# A nanobody against UPF0122 protein GX498_09090

The target is UPF0122 protein GX498_09090 from Eubacteriales.

Target sequence: MIEDVVKKTLLFDFYGQLLTDKQRNIVEMYYGHDLSLSEISEQIGISRQGVYDTLKRAEATLEEYEDRLKLVDRFLQQKKILSDITSMLDEIINEGYDDIEDIKNRLKKIKIFIEKLD

Starting nanobody, numbered sequentially along the chain: EVQLVESGGGVVQPGGSLRLSCAASGSLSSFIILYWYRQAAGIERELIATITESGYKGYVDSVKGRFTISRDNSENTMYLQMNSLRAEDTGLYYCAALTFENGVEVKYWGQGTLVTVSS

Here is the predicted structure of the unmutated complex.
């Protein structure tokens, strides 16, 4: 499973331009820089509760965009499928096979995986 | 099966600069996100910089404006340019990378390179 901080970073990468400047700055500090709420509070001069509330609103907004658009999910699915295809190709290139029919069957499987990329 | 190797660490005076490299034995373009971490003696490893496949960069506040992460996919190498170094930047610096292999999430770590900032 992708770490929560990595998932949030990807949400920010894909959708961060749709946040307000204040929201984007706080999300970047928390997820991109791994700062604590206290450290962010000191940096920008608002209360810890204000930082927390802004983070939660921003996170909800990013999740709403992802719920509708699925851009991060599609990106991750494509990477997973490509890794599977690469492995199957490596097996054909680097390992032996019984006959031409075996190669054809492996290539048909790869073709099915390629079709999953949309 | 991917190996990450850091280099470029050394001894430098306060205010000095160093450039760290992280060479991958495989293709960098397959990684979803790349990281630099550091670990000072007696504390837990802390994330200091990230770069996504699309080039989005993130930094912790303590290094912002002084450190720059970058990547060169043609050389399979990630870099950390460290300027205006301070004594508190002393520590062991690790690169890390996240990818998928055989449809499964995998995170790779380097062995670390030592940076010492002292007069």
């Amino acid at each position: 499973m992708i770490e929560d901080v990595v998932k949030k970073t990807l949400l920010f990468d894909f959708y961060g331009q749709l946040l307000t400047d204040k929201q984007r700055n706080i999300v970047e500090m928390y997820y991109g820089h791994d700062l604590s709420l206290s450290e962010i509070s000191e940096q920008i001069g608002i209360s810890r509760q204000g930082v927390y509330d802004t983070l939660k609103r921003a996170e909800a907004t990013l999740e709403e965009y992802e719920d509708r658009l699925k851009l991060v999910d599609r990106f991750l699915q494509q990477k997973k499928i490509l890794s599977d295809i690469t492995s199957m190709l490596d097996e054909i290139i680097n390992e032996g096979y019984d006959d031409i029919e075996d190669i054809k069957n492996r290539l048909k499987k790869i073709k099915i995986f390629i079709e999953k990329l949309d | 099966e991917v190996q990450l190797v850091e280099s470029g660490g050394g001894v430098v005076q306060p205010g000095g600069s160093l450039r760290l490299s992280c060479a991958a034995s495989g293709s960098l373009s397959s990684f979803i996100i790349l990281y630099w971490y550091r670990q000072a003696a007696g504390i837990e490893r802390e994330l200091i910089a990230t770069i996504t496949e699309s080039g989005y960069k993130g930094y912790v506040d303590s290094v912002k404006g002084r450190f720059t992460i970058s990547r060169d996919n043609s050389e399979n190498t990630m870099y950390l340019q460290m300027n205006s170094l301070r004594a508190e930047d002393t520590g062991l610096y690790y690169c890390a990378a996240l990818t998928f292999e055989n449809g499964v999430e995998v995170k790779y770590w380097g062995q670390g390179t030592l940076v010492t900032v002292s007069s």

All structures and binding effects described here are inferred by computation, not measured.

## CDR1 and the flanks of the other loops

What does Ser29→Glu in the binder's CDR1 do? It is computed to be neutral relative to the parent, meaning the best design so far. Serine and glutamate both only graze target Lys79, and the added negative charge forms no salt bridge with it. The starting design remains the parent.

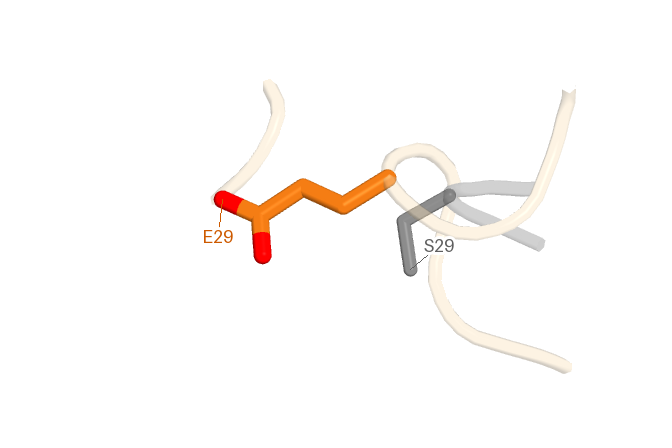
Ser29→Glu, with the old side chain gray and the new one orange; target residues, blue in other close-ups, are too distant to appear. Only one of the repeated predictions is pictured each time, with dashes for its possible hydrogen bonds; the description keeps to bonds found in a majority of the models.

How does Gly58→Leu/Leu98→Pro, spanning CDR2 and CDR3, fare? This candidate is computed to be unfavorable and is dropped. In the parent, binder Gly58 has no lasting target contact, while Leu98 rests against target Val6. The candidate cannot be placed reliably on the target, so its contacts are unknown. Proline may distort the backbone or leucine may crowd its surroundings, but the two effects cannot be separated.

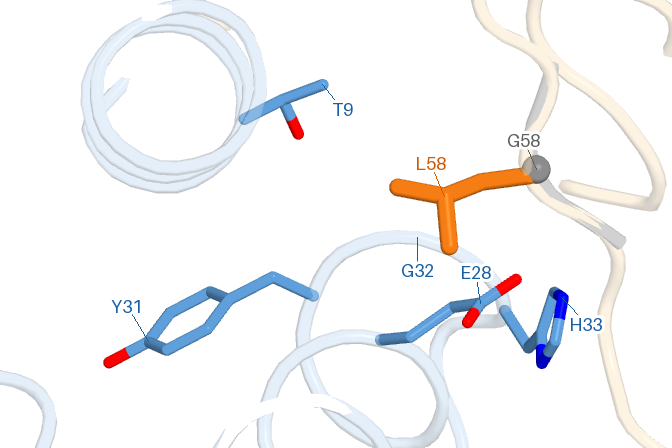
Gly58→Leu, laid onto the parent's pose, with target Thr9, Glu28, Tyr31, Gly32 and His33.

## The target's N-terminal helix

What follows from Tyr56→Met in CDR2? The replacement is computed to be favorable and enters the parent. Tyrosine lies against target Phe12 and Asp13; methionine keeps both and also reaches Thr9. Binder Leu47 now meets target Glu3 and binder Thr50 meets target Val6, although binder Thr52 loses its hydrogen bond to target Asp13. A slimmer, more flexible side chain may let this face of the nanobody settle closer to the helix.

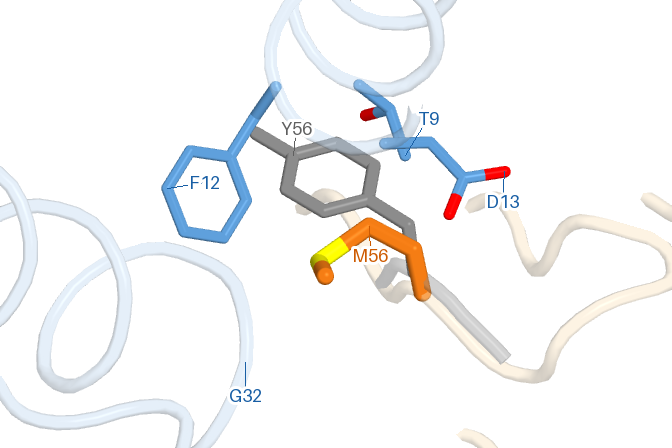
Tyr56→Met, with the old binder laid onto the new pose, beside target Thr9, Phe12, Asp13 and Gly32.

Does exchanging isomers, Ile33→Leu in CDR1, make a difference? It is computed to be favorable, and Leu33 is carried forward. Both side chains contact the hydrophobic target residues Val6 and Leu10. The gains appear nearby: binder Thr50 reaches target Thr9, and binder Thr52 recovers its hydrogen bond to target Asp13. Leucine branches farther from the backbone, which plausibly improves the fit of its neighbors.

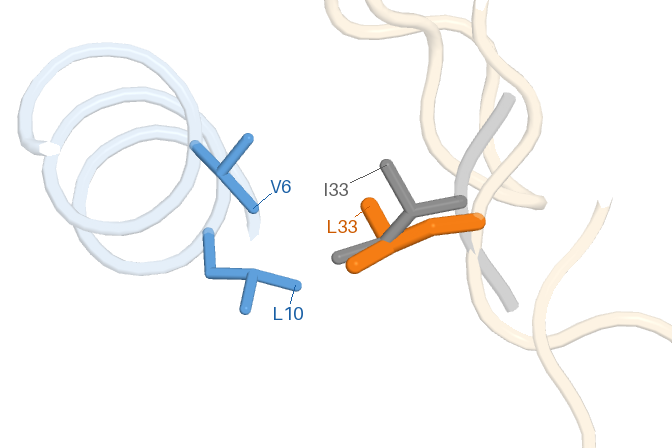
Ile33→Leu with target Val6 and Leu10.

## CDR3, CDR1 and the target helix around Lys79

What happens when Glu101→Lys reverses a charge in CDR3? The computed effect is neutral, so the parent keeps glutamate. Either residue merely brushes target Ser83, suggesting that charge matters little here. Binder Asn102 gains a backbone hydrogen bond to target Ser87, with no evident benefit.

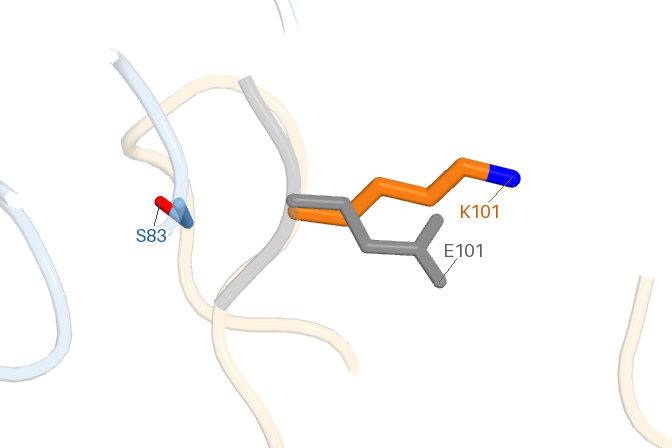
Glu101→Lys with target Ser83.

How does the design respond to Val104→Gly in the same loop? This replacement is computed to be strongly unfavorable and is not kept. Valine makes only glancing contact with target Ser83, yet without it no dependable binding arrangement is predicted. Direct contacts do not explain so large an effect. One possibility is that glycine makes the loop too flexible to hold its shape.

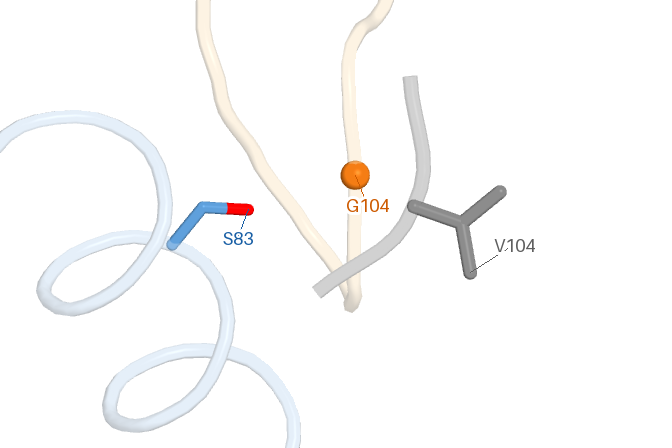
Val104→Gly with target Ser83.

What is the effect of Ile32→Ser in CDR1? It is computed to be strongly unfavorable, and the parent retains isoleucine. Binder Ile32 nestles against target Leu76 and Lys79, whereas serine loses Leu76 and scarcely reaches Lys79. A leucine and the long hydrocarbon stem of a lysine offer a nonpolar surface, which a short, polar side chain probably cannot cover.

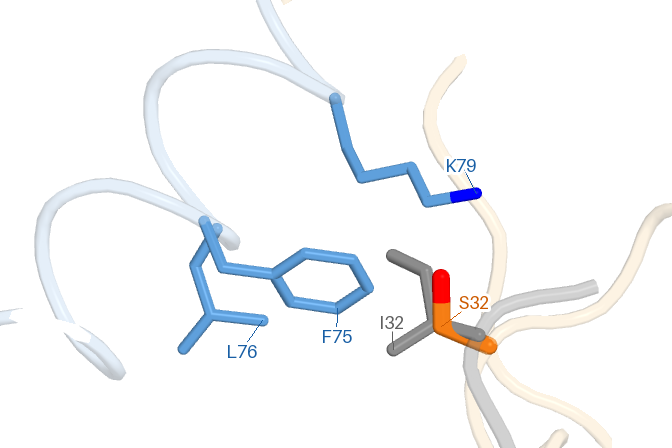
Ile32→Ser with target Phe75, Leu76 and Lys79.

Where does Leu98→Phe, at the base of CDR3, leave the design? The candidate is computed to be favorable and becomes the parent. At this stage neither leucine nor phenylalanine keeps a consistent contact with the target, but binder Ile32 gains one with target Phe75. The benefit therefore seems indirect, perhaps arising because the larger ring supports the binder's own loops.

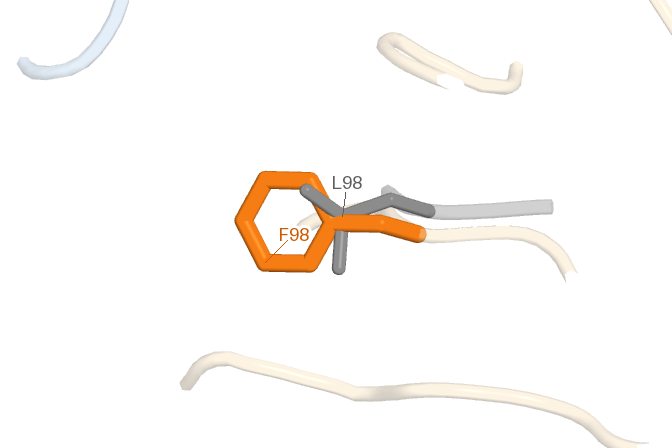
Leu98→Phe, with no target residue near enough to be drawn.

## The CDR2 and CDR3 sides of the interface

What comes of combining Tyr59→Arg/Asn102→Gly? The pair is computed to be favorable, and both replacements are carried forward. In CDR2, Tyr59 only skims target Val5 and Tyr31. Arginine instead hydrogen-bonds to the backbone of target Tyr31 and lies along target Asp34, forming a salt bridge with that acidic loop residue. In CDR3, glycine gives up the asparagine's hydrogen bond to target Ser87 and touches the helix only lightly.

Elsewhere, binder Leu47 gains packing with target Val5, and binder Thr52 with target Thr9 and Asp13. Binder Ile32 leaves target Phe75, binder Glu53 loses its salt bridge to target Lys79, and binder Gly103 loses its backbone hydrogen bond to target Asp84. The arginine's contacts offer a plausible explanation, but neither replacement is tested alone, so the credit belongs to the pair.

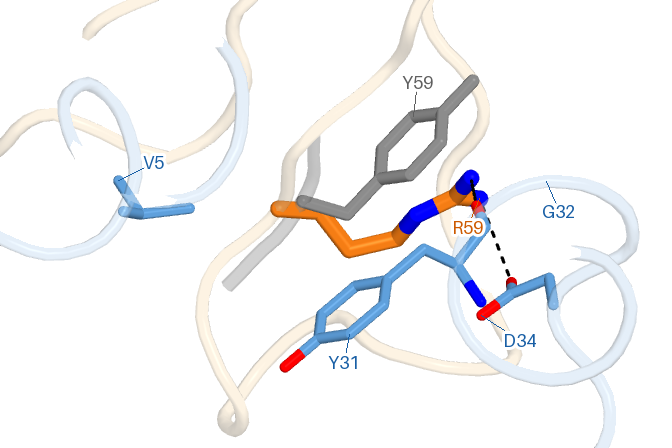
Tyr59→Arg with target Val5, Tyr31, Gly32 and Asp34.

How does Met56→Asp/Gly102→Tyr compare with this parent? It is computed to be unfavorable and is set aside. Aspartate still touches target Phe12 and Asp13, but it loses Thr9 and brings a negative charge close to that of Asp13. Binder Thr52 also slips away from target Thr9. Tyrosine adds packing and a backbone hydrogen bond at target Ser87. Charge repulsion may outweigh these additions, though the tyrosine could carry a cost of its own.

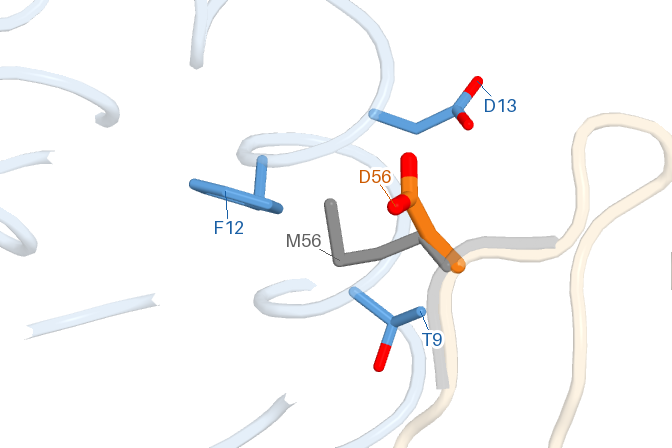
Met56→Asp with target Thr9, Phe12 and Asp13.

What do two histidines in CDR3, Phe100→His/Gly103→His, bring? Together they are computed to be strongly unfavorable, and neither is kept. Binder Phe100 spans target Leu76, Lys79 and Lys80; histidine retains only Lys80 and adds a backbone hydrogen bond to Ser83. At binder position 103, a backbone hydrogen bond to target Ser83 gives way to bonds with Lys80 and Asp84, plus contact with target Phe113. The new polar interactions apparently fail to repay the lost nonpolar packing, and removing glycine may also strain the loop.

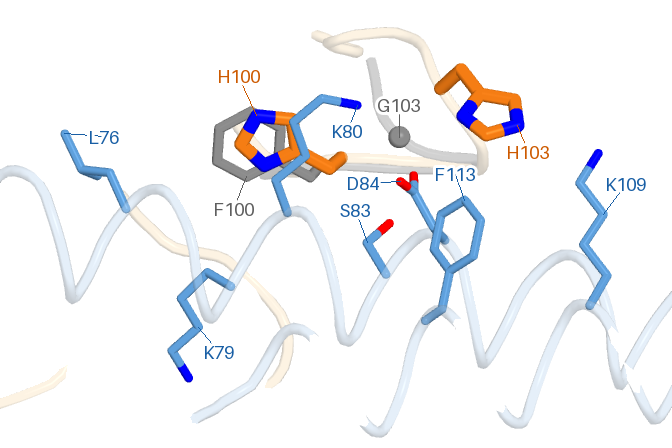
Phe100→His/Gly103→His with target residues including Leu76, Lys79, Lys80, Ser83, Asp84 and Phe113.

What results from Thr52→Tyr in CDR2? This candidate is computed to be strongly unfavorable, so threonine stays. Binder Thr52 fits against target Thr9 and Asp13 and hydrogen-bonds to the latter. Tyrosine reaches target Leu10, Asp13 and Phe75 but lacks that bond. Binder Leu33, Leu47 and Thr50 also lose contact with target Leu10, Val5 and Thr9, respectively. Despite new polar contacts elsewhere, the bulky ring seems to disturb the close fit along the N-terminal helix.

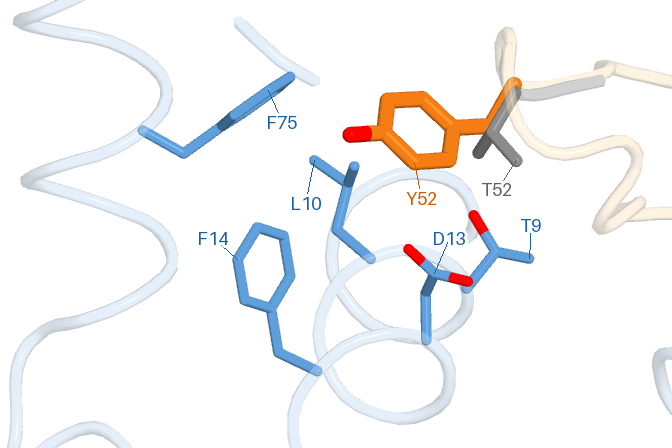
Thr52→Tyr with target Thr9, Leu10, Asp13, Phe14 and Phe75.

How does the CDR3 pair Phe100→Tyr/Gly103→Asn perform? It is computed to be unfavorable, leaving the parent unchanged. Tyrosine holds on to target Lys79 and Lys80 and gains a backbone hydrogen bond to Ser83, but loses Leu76. Asparagine leans on target Lys80, with its backbone bonding to Asp84 instead of Ser83. Both candidates altered at these two positions lose target Leu76, which suggests that this contact matters. Both also remove the glycine, however, so the cause remains open.

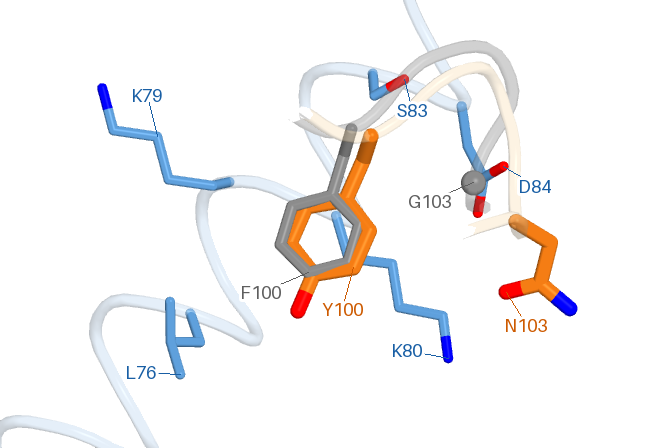
Phe100→Tyr/Gly103→Asn with target Leu76, Lys79, Lys80, Ser83 and Asp84.

## The central face and its rim

What does Tyr35→Met/Thr52→Ala do across CDR1 and CDR2? The combination is computed to be strongly unfavorable and is discarded. Binder Tyr35 sits against target Val6, while methionine finds no stable partner. Alanine has no hydroxyl to continue threonine's hydrogen bond to target Asp13, and it hardly reaches Thr9. Binder Leu47, Thr50 and Met56 also lose some packing. Thinner coverage of the helix is the likely cause, with each replacement's share unknown.

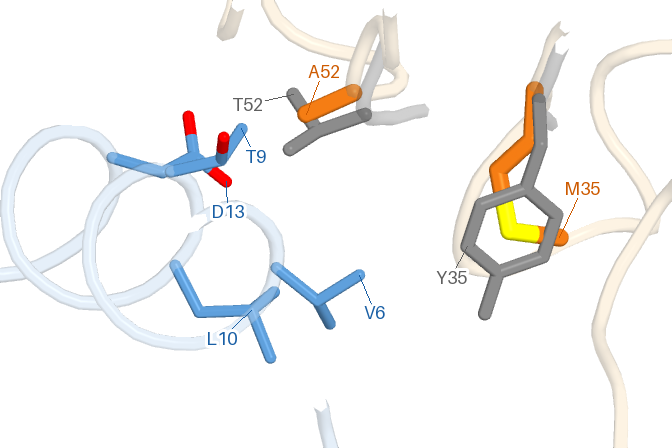
Tyr35→Met/Thr52→Ala with target Val6, Thr9, Leu10 and Asp13.

What if two acidic residues are exchanged through Glu53→Thr/Glu101→Lys? The result is computed to be neutral, and the parent stands. In CDR2, Glu53 is by now only loosely near target Phe75 and Lys79, and threonine makes no persistent contact. In CDR3, Glu101 grazes target Ser83, and lysine does little more with Ser83 and Ser87. Neither negative charge appears important to this parent.

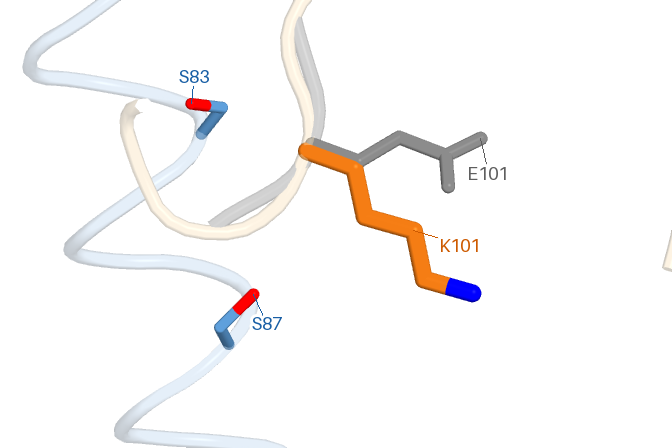
Glu101→Lys with target Ser83 and Ser87.

How does Thr50→Phe in CDR2 turn out? It is computed to be unfavorable and is not adopted. The ring keeps threonine's contacts with target Val6 and Thr9 and adds Val5, but its neighbors shift. Binder Leu47 loses target Val5, binder Leu33 trades target Leu10 for Ile2, and binder Thr52 trades target Thr9 for Leu10. The extra bulk seems to displace packing that already suits the helix.

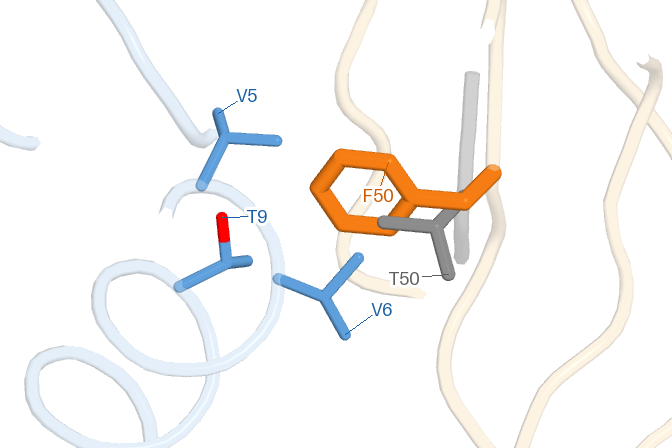
Thr50→Phe with target Val5, Val6 and Thr9.

What does Val104→Asn change in CDR3? The candidate is computed to be about level with the parent, which keeps valine. Both side chains lie at the very edge of contact with target Ser83, and binder Gly103 regains its backbone hydrogen bond to target Asp84. Since asparagine is tolerated where glycine is not, this position may need a side chain to restrain the loop more than it needs hydrophobicity.

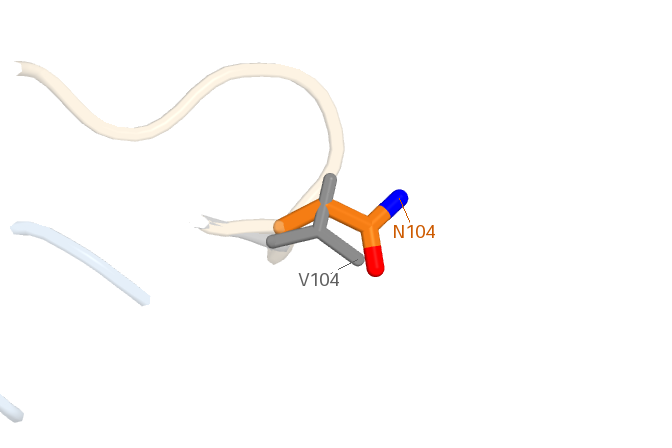
Val104→Asn, with no target residue close enough to be shown.

## The whole interface

The best design overall carries Ile33→Leu/Tyr56→Met/Tyr59→Arg/Leu98→Phe/Asn102→Gly. It is computed to be far more favorable than the start, and its interface is predicted with confidence.

Final sequence: EVQLVESGGGVVQPGGSLRLSCAASGSLSSFILLYWYRQAAGIERELIATITESGMKGRVDSVKGRFTISRDNSENTMYLQMNSLRAEDTGLYYCAAFTFEGGVEVKYWGQGTLVTVSS

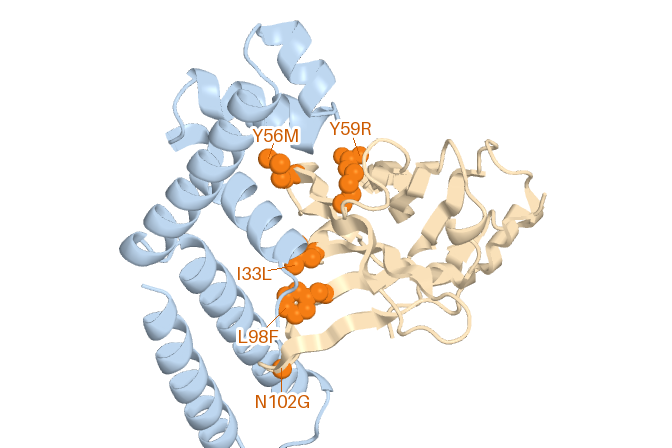
The final complex, with the target pale blue, the binder pale orange and the side chains that differ from the start as orange spheres.

Along the target's N-terminal helix, the predictions favor a close fit. Binder Leu33, Tyr35, Leu47 and Thr50 cover target Val5, Val6, Thr9 and Leu10. Small hydroxyl side chains at binder positions 52 and 54 hydrogen-bond to target Asp13, with a flexible, uncharged methionine beside them at 56.

At target Leu76, Lys79 and Lys80, the predictions favor hydrophobic partners, namely binder Ile32 and Phe100, while binder Gly103 makes a backbone hydrogen bond to target Ser83. Target Asp34 pairs with the positive charges of binder Arg59 and framework Lys64. Phenylalanine at binder position 98 appears to help indirectly.

In the binder, the predictions argue against aromatic bulk at 50 or 52, serine at 32 and glycine at 104. Paired replacements also cast doubt on an acid at 56, proline at 98, and more polar rings at 100 combined with loss of Gly103. Positions 29, 53 and 101 tolerate the charge changes tried, with no predicted gain in binding.